Mutations in an antibody Fv directed at a BolA-like protein

The target is a BolA-like protein from the saccharomyceta fungi, possibly a single domain of it, with this sequence: MLKYNSVVKQLSKRLYSMSSQEQYIYDKITKQLNPKSLQVADISGGCGSMFSIQVSSEKFKGLSIVKQHKLVNEILKDDIGKWHGLQLKTSSKV

Its site combines a helical surface, a strand and the loop leading into that strand. The starting binder is an antibody Fv: VH: EVQLVESGAEVKKPGSSVKVSCKASGDTFLFLTFSWVRQAPGQGLEWMGGITPLFDIANYAQKFQGRVTITADESTSTAYMELSSLRSEDTAVYYCARTRQEGGFVFLAYYPMDVWGQGTTVTVSS VL: QSALTQPASVSGSLGQSVTISCTGSSSILGNFKFLSWYQQHPGKAPNLMIYDTNRASGVSNRFSGSKSGNTASLTISGLQAEDEADYYCSSLDSNKESVFGGGTKLTVL

Backbone model:
Amino acid sequence: MLKYNSVVKQLSKRLYSMSSQEQYIYDKITKQLNPKSLQVADISGGCGSMFSIQVSSEKFKGLSIVKQHKLVNEILKDDIGKWHGLQLKTSSKV
Amino acid sequence: EVQLVESGAEVKKPGSSVKVSCKASGDTFLFLTFSWVRQAPGQGLEWMGGITPLFDIANYAQKFQGRVTITADESTSTAYMELSSLRSEDTAVYYCARTRQEGGFVFLAYYPMDVWGQGTTVTVSS
Amino acid sequence: QSALTQPASVSGSLGQSVTISCTGSSSILGNFKFLSWYQQHPGKAPNLMIYDTNRASGVSNRFSGSKSGNTASLTISGLQAEDEADYYCSSLDSNKESVFGGGTKLTVL
Repeated sequence: MLKYNSVVKQLSKRLYSMSSQEQYIYDKITKQLNPKSLQVADISGGCGSMFSIQVSSEKFKGLSIVKQHKLVNEILKDDIGKWHGLQLKTSSKV
Repeated sequence: EVQLVESGAEVKKPGSSVKVSCKASGDTFLFLTFSWVRQAPGQGLEWMGGITPLFDIANYAQKFQGRVTITADESTSTAYMELSSLRSEDTAVYYCARTRQEGGFVFLAYYPMDVWGQGTTVTVSS
Repeated sequence: QSALTQPASVSGSLGQSVTISCTGSSSILGNFKFLSWYQQHPGKAPNLMIYDTNRASGVSNRFSGSKSGNTASLTISGLQAEDEADYYCSSLDSNKESVFGGGTKLTVL
């Protein structure tokens, strides 16, 4: 029983673990936006050149979509310029 | 109607600079990215660089790094390219081209270039 | 040595088909992940024809694009006089620069 459940937990962690670059981006956004939900994924097949970011945060309340996107750019200003693309979804709803 | 209108032809002396403008209409400016592509007489197309105005991020082809500056002005819906230290080899037609972002994407790759300006002829002669 | 290689010229007769090739060096990102094709008539700006393997809006179904490995192809069927133009492929290289092939002059006989 306990041994079987440990194997399942280990497999689940492997299936959902982020790369070091994904984790780095995740941590930067978390620190600045304290999001209610956040997903970060490398969508370039592991090349680190295209990312999908979905984030909801109360810090977006009262901001237009453009201003929400600019806030994410400010947080990631040293990173985004190295990428070929960004899929960005922001929401003020929690 | 979607349009890119470039500034008029220029005649320049070697060592000077040129700044070409590209005014966009027909779409929301901050949903566009812009490329600058030149073509010397009888030659092919050469990508010089581009800009993502929403993030104020410019990218340059290595050949032009240090000589080209690409900027954007949201208030006038205009992108600019400035090329310095002009030489006779810089005689060319300079095109601006745009990419429209879709589906919540901010593409930082300037692809595809779906609308082009009419081109600006720059002649560099002594 | 260009990162994208095209033949300098191709020709075909009215009503026939031609294929223009574009071969990418190892520096081309993702086997043409950002492929596009442009047509340019003399004295005019380029016009987008194909992005990836999709026709741009308003482009005749006589134009089709394909890619396999490091080779991309533009095929023009039912050649018409107005198809006589220069054709450029474009993609992204490993230095994150957009690059163009050298161009192909299509002559319609």

Numbering is sequential along each chain. All structures and binding outcomes here come from computation, and none has been measured.

Initially, heavy-chain L54, F55 and I57 in CDR-H2 rest against the target's helices. In CDR-H3, heavy-chain G104, V106 and A109 form backbone hydrogen bonds with target L88, L86 and H84, respectively, while light-chain L92 and K96 touch target H84. Each step mutates the incumbent, the best design so far, and its mutations are discarded unless stated otherwise.

In step 1, the predicted change in binding for heavy-chain F55L and L108V is a decrease. Heavy-chain F55 originally contacts target H69, N73, I80 and L86, and heavy-chain L108 contacts target G85. Smaller side chains may cover these surfaces poorly, but the variant cannot be placed reliably.

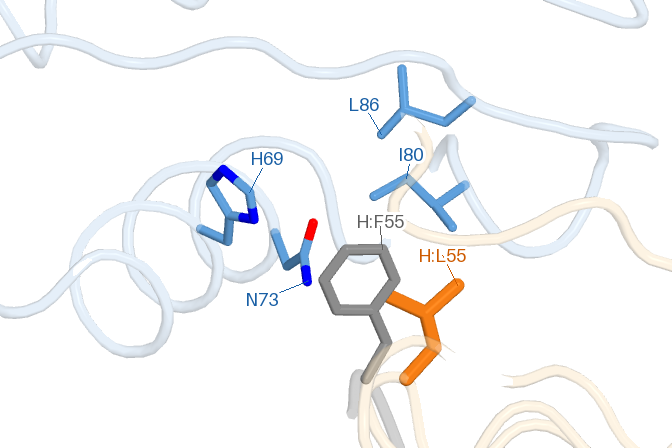
Heavy-chain F55L is shown with target H69, N73, I80 and L86, with the old side chain gray, the new orange and the target blue. The close-ups each come from a single predicted structure, whose polar contacts are dashed; the description keeps to bonds found in a majority of the models.

Given heavy-chain F55Y and I57P in step 2, the variant is expected to roughly equal the incumbent in binding. The tyrosine hydrogen-bonds to target H69 and reaches L88, whereas the proline gives up target I80 and G81. Gain and loss may cancel.

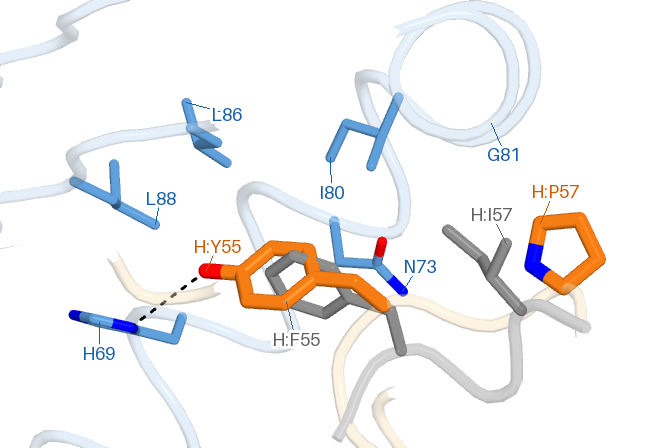
Heavy-chain F55Y and I57P appear with target H69, N73, I80, G81, L86 and L88.

In step 3, the heavy-chain N59G and A109E variant underperforms the incumbent in predicted binding. Beforehand, the CDR-H2 asparagine only grazes target G81, and the alanine's backbone bonds to target H84. The new arrangement is too uncertain to explain the decline.

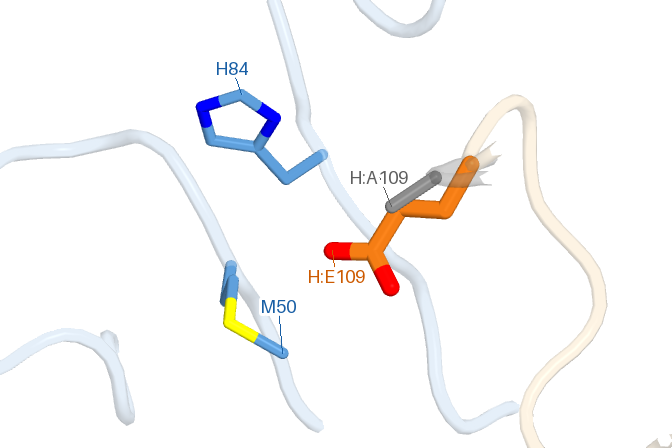
Heavy-chain A109E appears with target M50 and H84.

Following heavy-chain N59I and light-chain K96D in step 4, the modelled complex is less stable and has no dependable geometry. The original CDR-L3 lysine hydrogen-bonds to the backbone of target K82. Aspartate cannot donate such a bond, which may contribute.

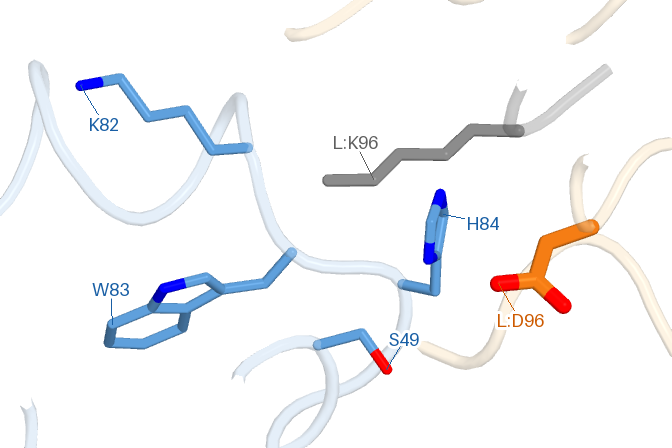
Light-chain K96D appears with target S49, K82, W83 and H84.

In step 5, the predicted effect of heavy-chain F31Y and A109D on affinity is strongly beneficial, and this variant becomes the incumbent. In CDR-H1, where phenylalanine has no consistent contact, tyrosine meets target V66 and H69 and hydrogen-bonds to the latter. The aspartate keeps the backbone bond to target H84 and adds hydrogen bonding and packing there. The binder also shifts, bringing heavy-chain V106 against target L88 and heavy-chain Y110 against target M50 and H84. Histidine can donate or accept hydrogen bonds, so both polar groups plausibly help, although neither is tested alone.

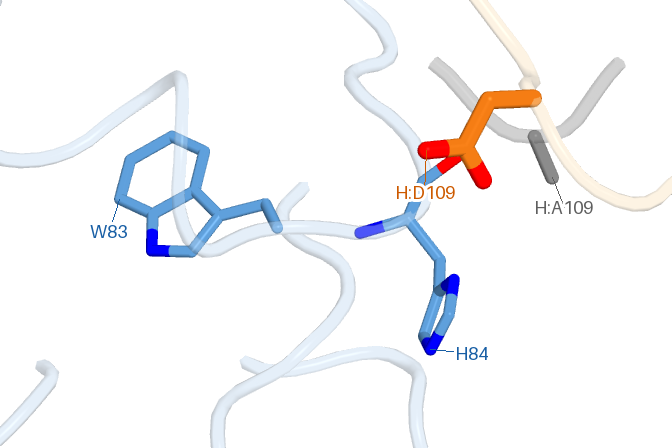
Heavy-chain A109D appears with target W83 and H84.

For heavy-chain L30E and I57Q in step 6, computed binding decreases. The CDR-H1 glutamate settles against target V66, which leucine only brushes, but the glutamine loses target I80 and G81. Heavy-chain F55 also leaves target L86, and heavy-chain Y110 leaves target M50 and H84, suggesting a cost in nonpolar packing.

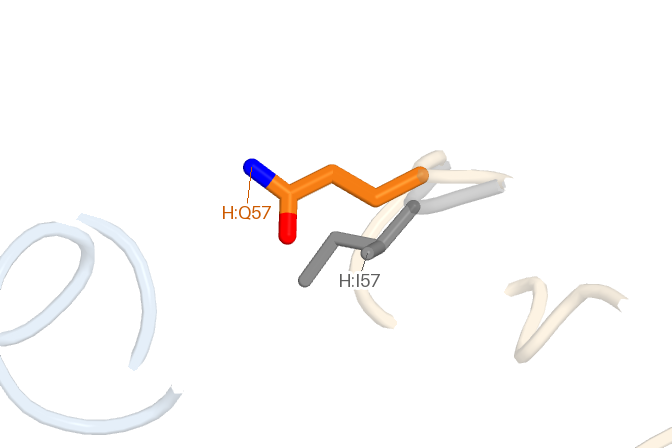
Heavy-chain I57Q is shown with the old binder overlaid on the new pose and no target residue within drawing range.

Given heavy-chain G104I and D109S in step 7, binding is expected to fall short of the incumbent's. Both positions keep their backbone bonds, but isoleucine adds no contact, and serine's own hydrogen bond goes to the backbone of target H84. Weaker engagement of that histidine's ring may matter, as may the withdrawal of heavy-chain Y110.

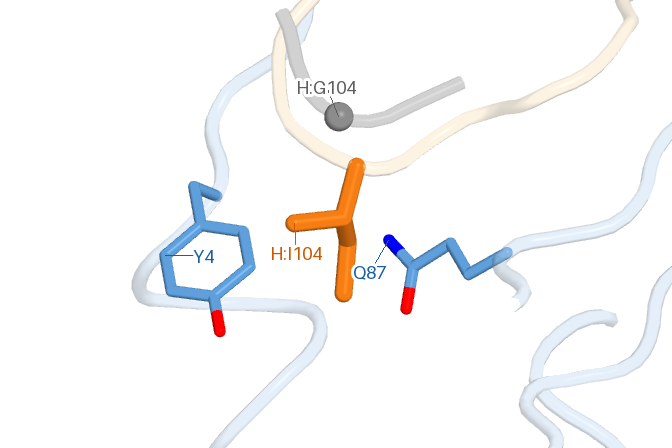
Heavy-chain G104I appears with target Y4 and Q87, with the old binder overlaid on the new pose.

In step 8, the heavy-chain G104L and F105L variant greatly underperforms the incumbent in modelled binding. The phenylalanine spans target I43, M50, G85, L86 and Q87, whereas both new leucines pack only against target Q87. A broad ring probably suits this strand surface better, though heavy-chain Y110 also disengages.

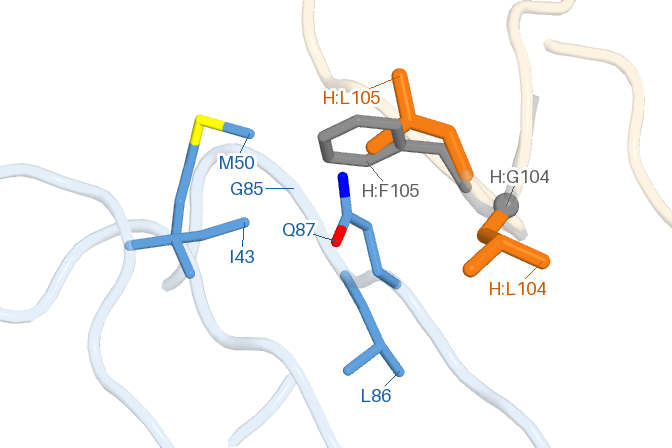
Heavy-chain G104L and F105L appear with target I43, M50, G85, L86 and Q87.

Following heavy-chain L54F and light-chain K96Q in step 9, the complex is predicted to be much less stable. The phenylalanine keeps target K70 and reaches H69, where heavy-chain Y31 loses its packing. The glutamine hydrogen-bonds to target H84 but lacks the lysine's bonds to the backbone of target G81 and W83. Competition between rings or the lost backbone bonds could be responsible.

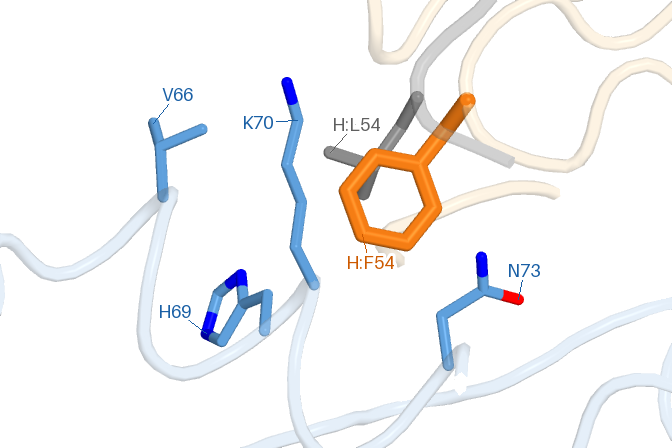
Heavy-chain L54F appears with target V66, H69, K70 and N73.

In step 10, heavy-chain I57M and L108Y have essentially no expected effect on affinity. Methionine keeps target I80 but loses G81. Tyrosine firms up the leucine's marginal contact with target M50 as heavy-chain Y110 leaves it, so packing seems merely redistributed.

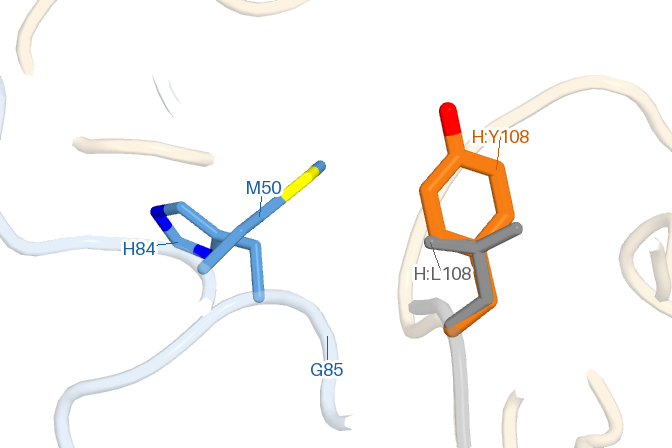
Heavy-chain L108Y appears with target M50, H84 and G85.

For heavy-chain Y31F and Y110F in step 11, predicted binding decreases sharply. Each mutation removes only a hydroxyl. Heavy-chain F31 loses target V66 and the hydrogen bond to H69, while heavy-chain F110 releases target M50 and H84. At least one hydroxyl therefore appears important for seating its ring.

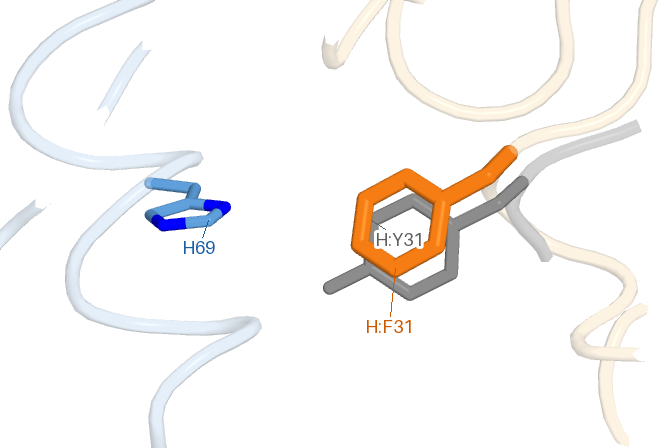
Heavy-chain Y31F appears with target H69, with the old binder overlaid on the new pose.

Given heavy-chain A58T and P112A in step 12, the variant is expected to surpass the incumbent in binding, and replaces it. Neither position, in CDR-H2 and CDR-H3 respectively, consistently touches the target before or after. Light-chain F34 gains target H84, while heavy-chain I57 and Y110 lose some packing. These contacts do not explain the gain, which might reflect altered loop shape.

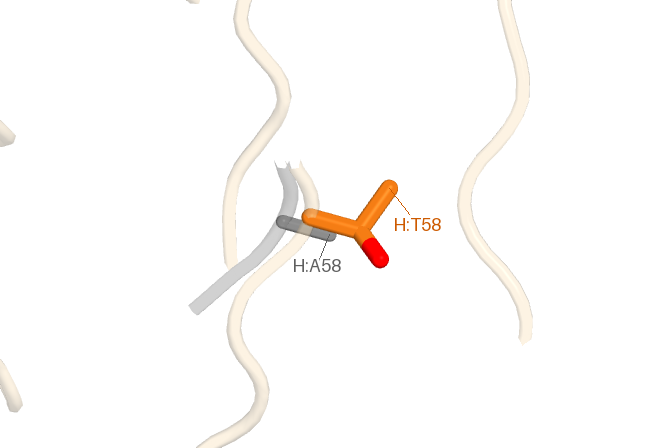
Heavy-chain A58T is shown with no target residue near enough to draw.

In step 13, the heavy-chain F105E and V106L variant trails the incumbent in computed binding. Of the ring's contacts, glutamate retains only target M50. Leucine keeps the backbone bond to target L86 but loses valine's packing against target H69, L86 and L88. Charge may be poorly tolerated on the largely nonpolar patch beneath the ring.

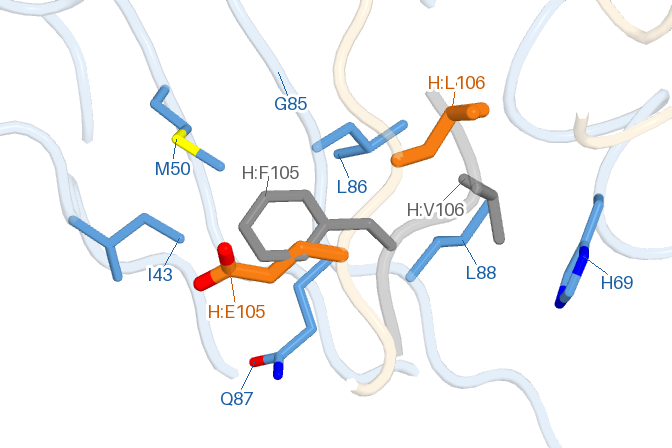
Heavy-chain F105E and V106L appear with target I43, M50, H69 and G85 through L88.

Following heavy-chain R100P and D114A in step 14, the modelled complex is less stable. Neither CDR-H3 position has a persistent target contact in either design, so the interface offers no explanation. Removing charges and introducing proline could disturb the loop's base.

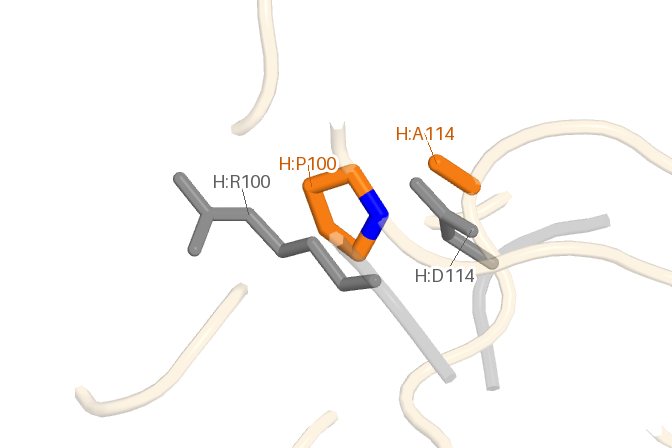
Heavy-chain R100P and D114A are shown with no target residue near enough to draw.

In step 15, the predicted effect of heavy-chain F105E and F107I on affinity is detrimental. Glutamate retains only target M50 and Q87. Heavy-chain F107 in CDR-H3 lies against target I80 and W83 through L86 and bonds to the L86 backbone, whereas isoleucine merely skims the surface. Heavy-chain L108 moves onto target I80 and W83, apparently without making up for the missing rings.

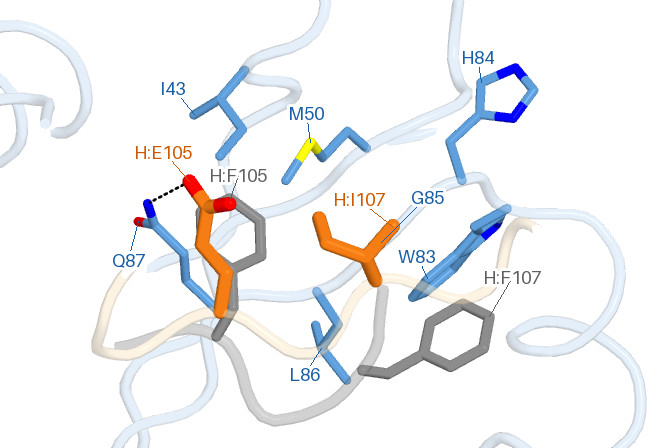
Heavy-chain F105E and F107I appear with target I43, M50 and W83 through Q87.

For heavy-chain V106W and light-chain N31L in step 16, computed binding decreases. Tryptophan keeps valine's partners, while the CDR-L1 mutation removes a faint contact with target H84. Heavy-chain G104 loses its backbone bond, and heavy-chain F107 and L108 rearrange. The bulky indole may strain the loop, but the contacts leave the cause unclear.

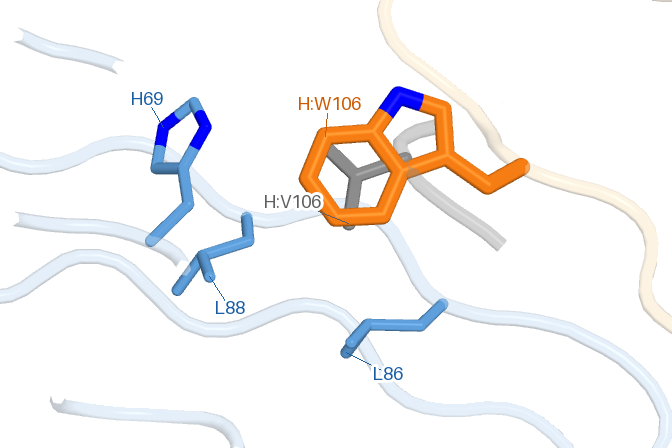
Heavy-chain V106W appears with target H69, L86 and L88.

Given heavy-chain F55L and F107K in step 17, binding is expected to fall far short of the incumbent's. Leucine keeps target N73 and I80 but misses L86, and lysine abandons the ring's packing and backbone bond, only brushing target M50 and H84. Heavy-chain Y31, L54 and G104 also lose contacts. Stripping both rings from around target I80 and L86 probably loosens the wider interface.

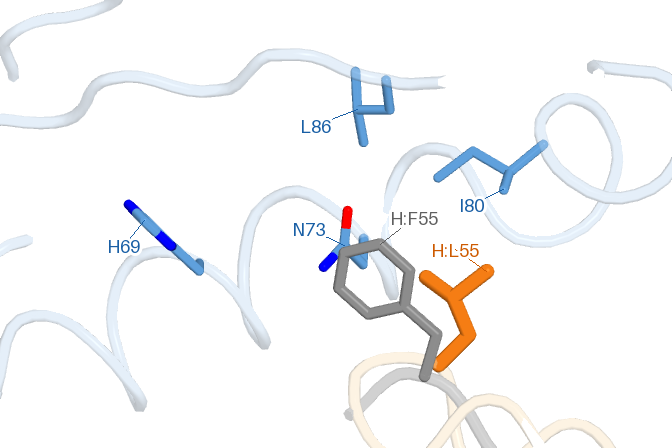
Heavy-chain F55L appears with target H69, N73, I80 and L86.

In step 18, the heavy-chain I57L and V106L variant outperforms the incumbent in predicted binding and is retained. Heavy-chain L57 rests on target G81, which isoleucine only grazes. Heavy-chain L106 again loses valine's packing but keeps the backbone bond. Heavy-chain G104 and F107 lose contacts as heavy-chain L108 engages target W83 and H84, including a backbone bond to H84. Similar rearrangements accompany the declines in steps 16 and 17, so this shift alone cannot explain the gain.

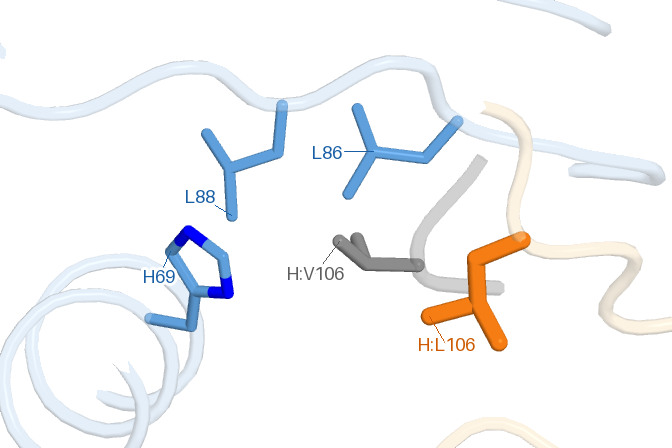
Heavy-chain V106L appears with target H69, L86 and L88.

The best design overall carries heavy-chain F31Y, I57L, A58T, V106L, A109D and P112A: VH: EVQLVESGAEVKKPGSSVKVSCKASGDTFLYLTFSWVRQAPGQGLEWMGGITPLFDLTNYAQKFQGRVTITADESTSTAYMELSSLRSEDTAVYYCARTRQEGGFLFLDYYAMDVWGQGTTVTVSS VL: QSALTQPASVSGSLGQSVTISCTGSSSILGNFKFLSWYQQHPGKAPNLMIYDTNRASGVSNRFSGSKSGNTASLTISGLQAEDEADYYCSSLDSNKESVFGGGTKLTVL

It is predicted to bind far better than the starting Fv, through a confidently modelled interface that includes a salt bridge between heavy-chain framework residue E74 and target K70.

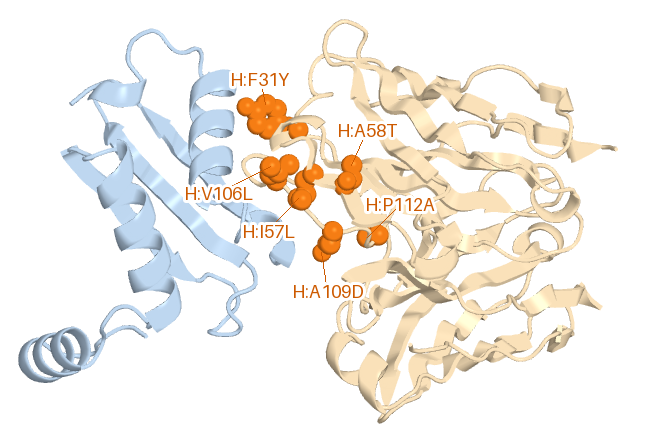
The final complex shows the target pale blue, the binder pale orange and the mutated side chains as orange spheres.

For this target, the predictions favor hydrogen-bonding partners for the site's histidines: heavy-chain Y31 for target H69 and heavy-chain D109 for target H84. They favor aromatic rings at heavy-chain 55, against target I80 and L86, and at heavy-chain 105, across the strand, along with retaining heavy-chain F107. Aliphatic residues suit heavy-chain 54, 57 and 106, while CDR-H3 pairs with the backbone of target H84 and L86, and light-chain K96 bonds to that of target G81 and W83. The predictions disfavor shrinking or charging those rings, removing the hydroxyls of heavy-chain Y31 and Y110 together, and replacing light-chain K96. Because mutations come in pairs, each single-position preference remains an inference.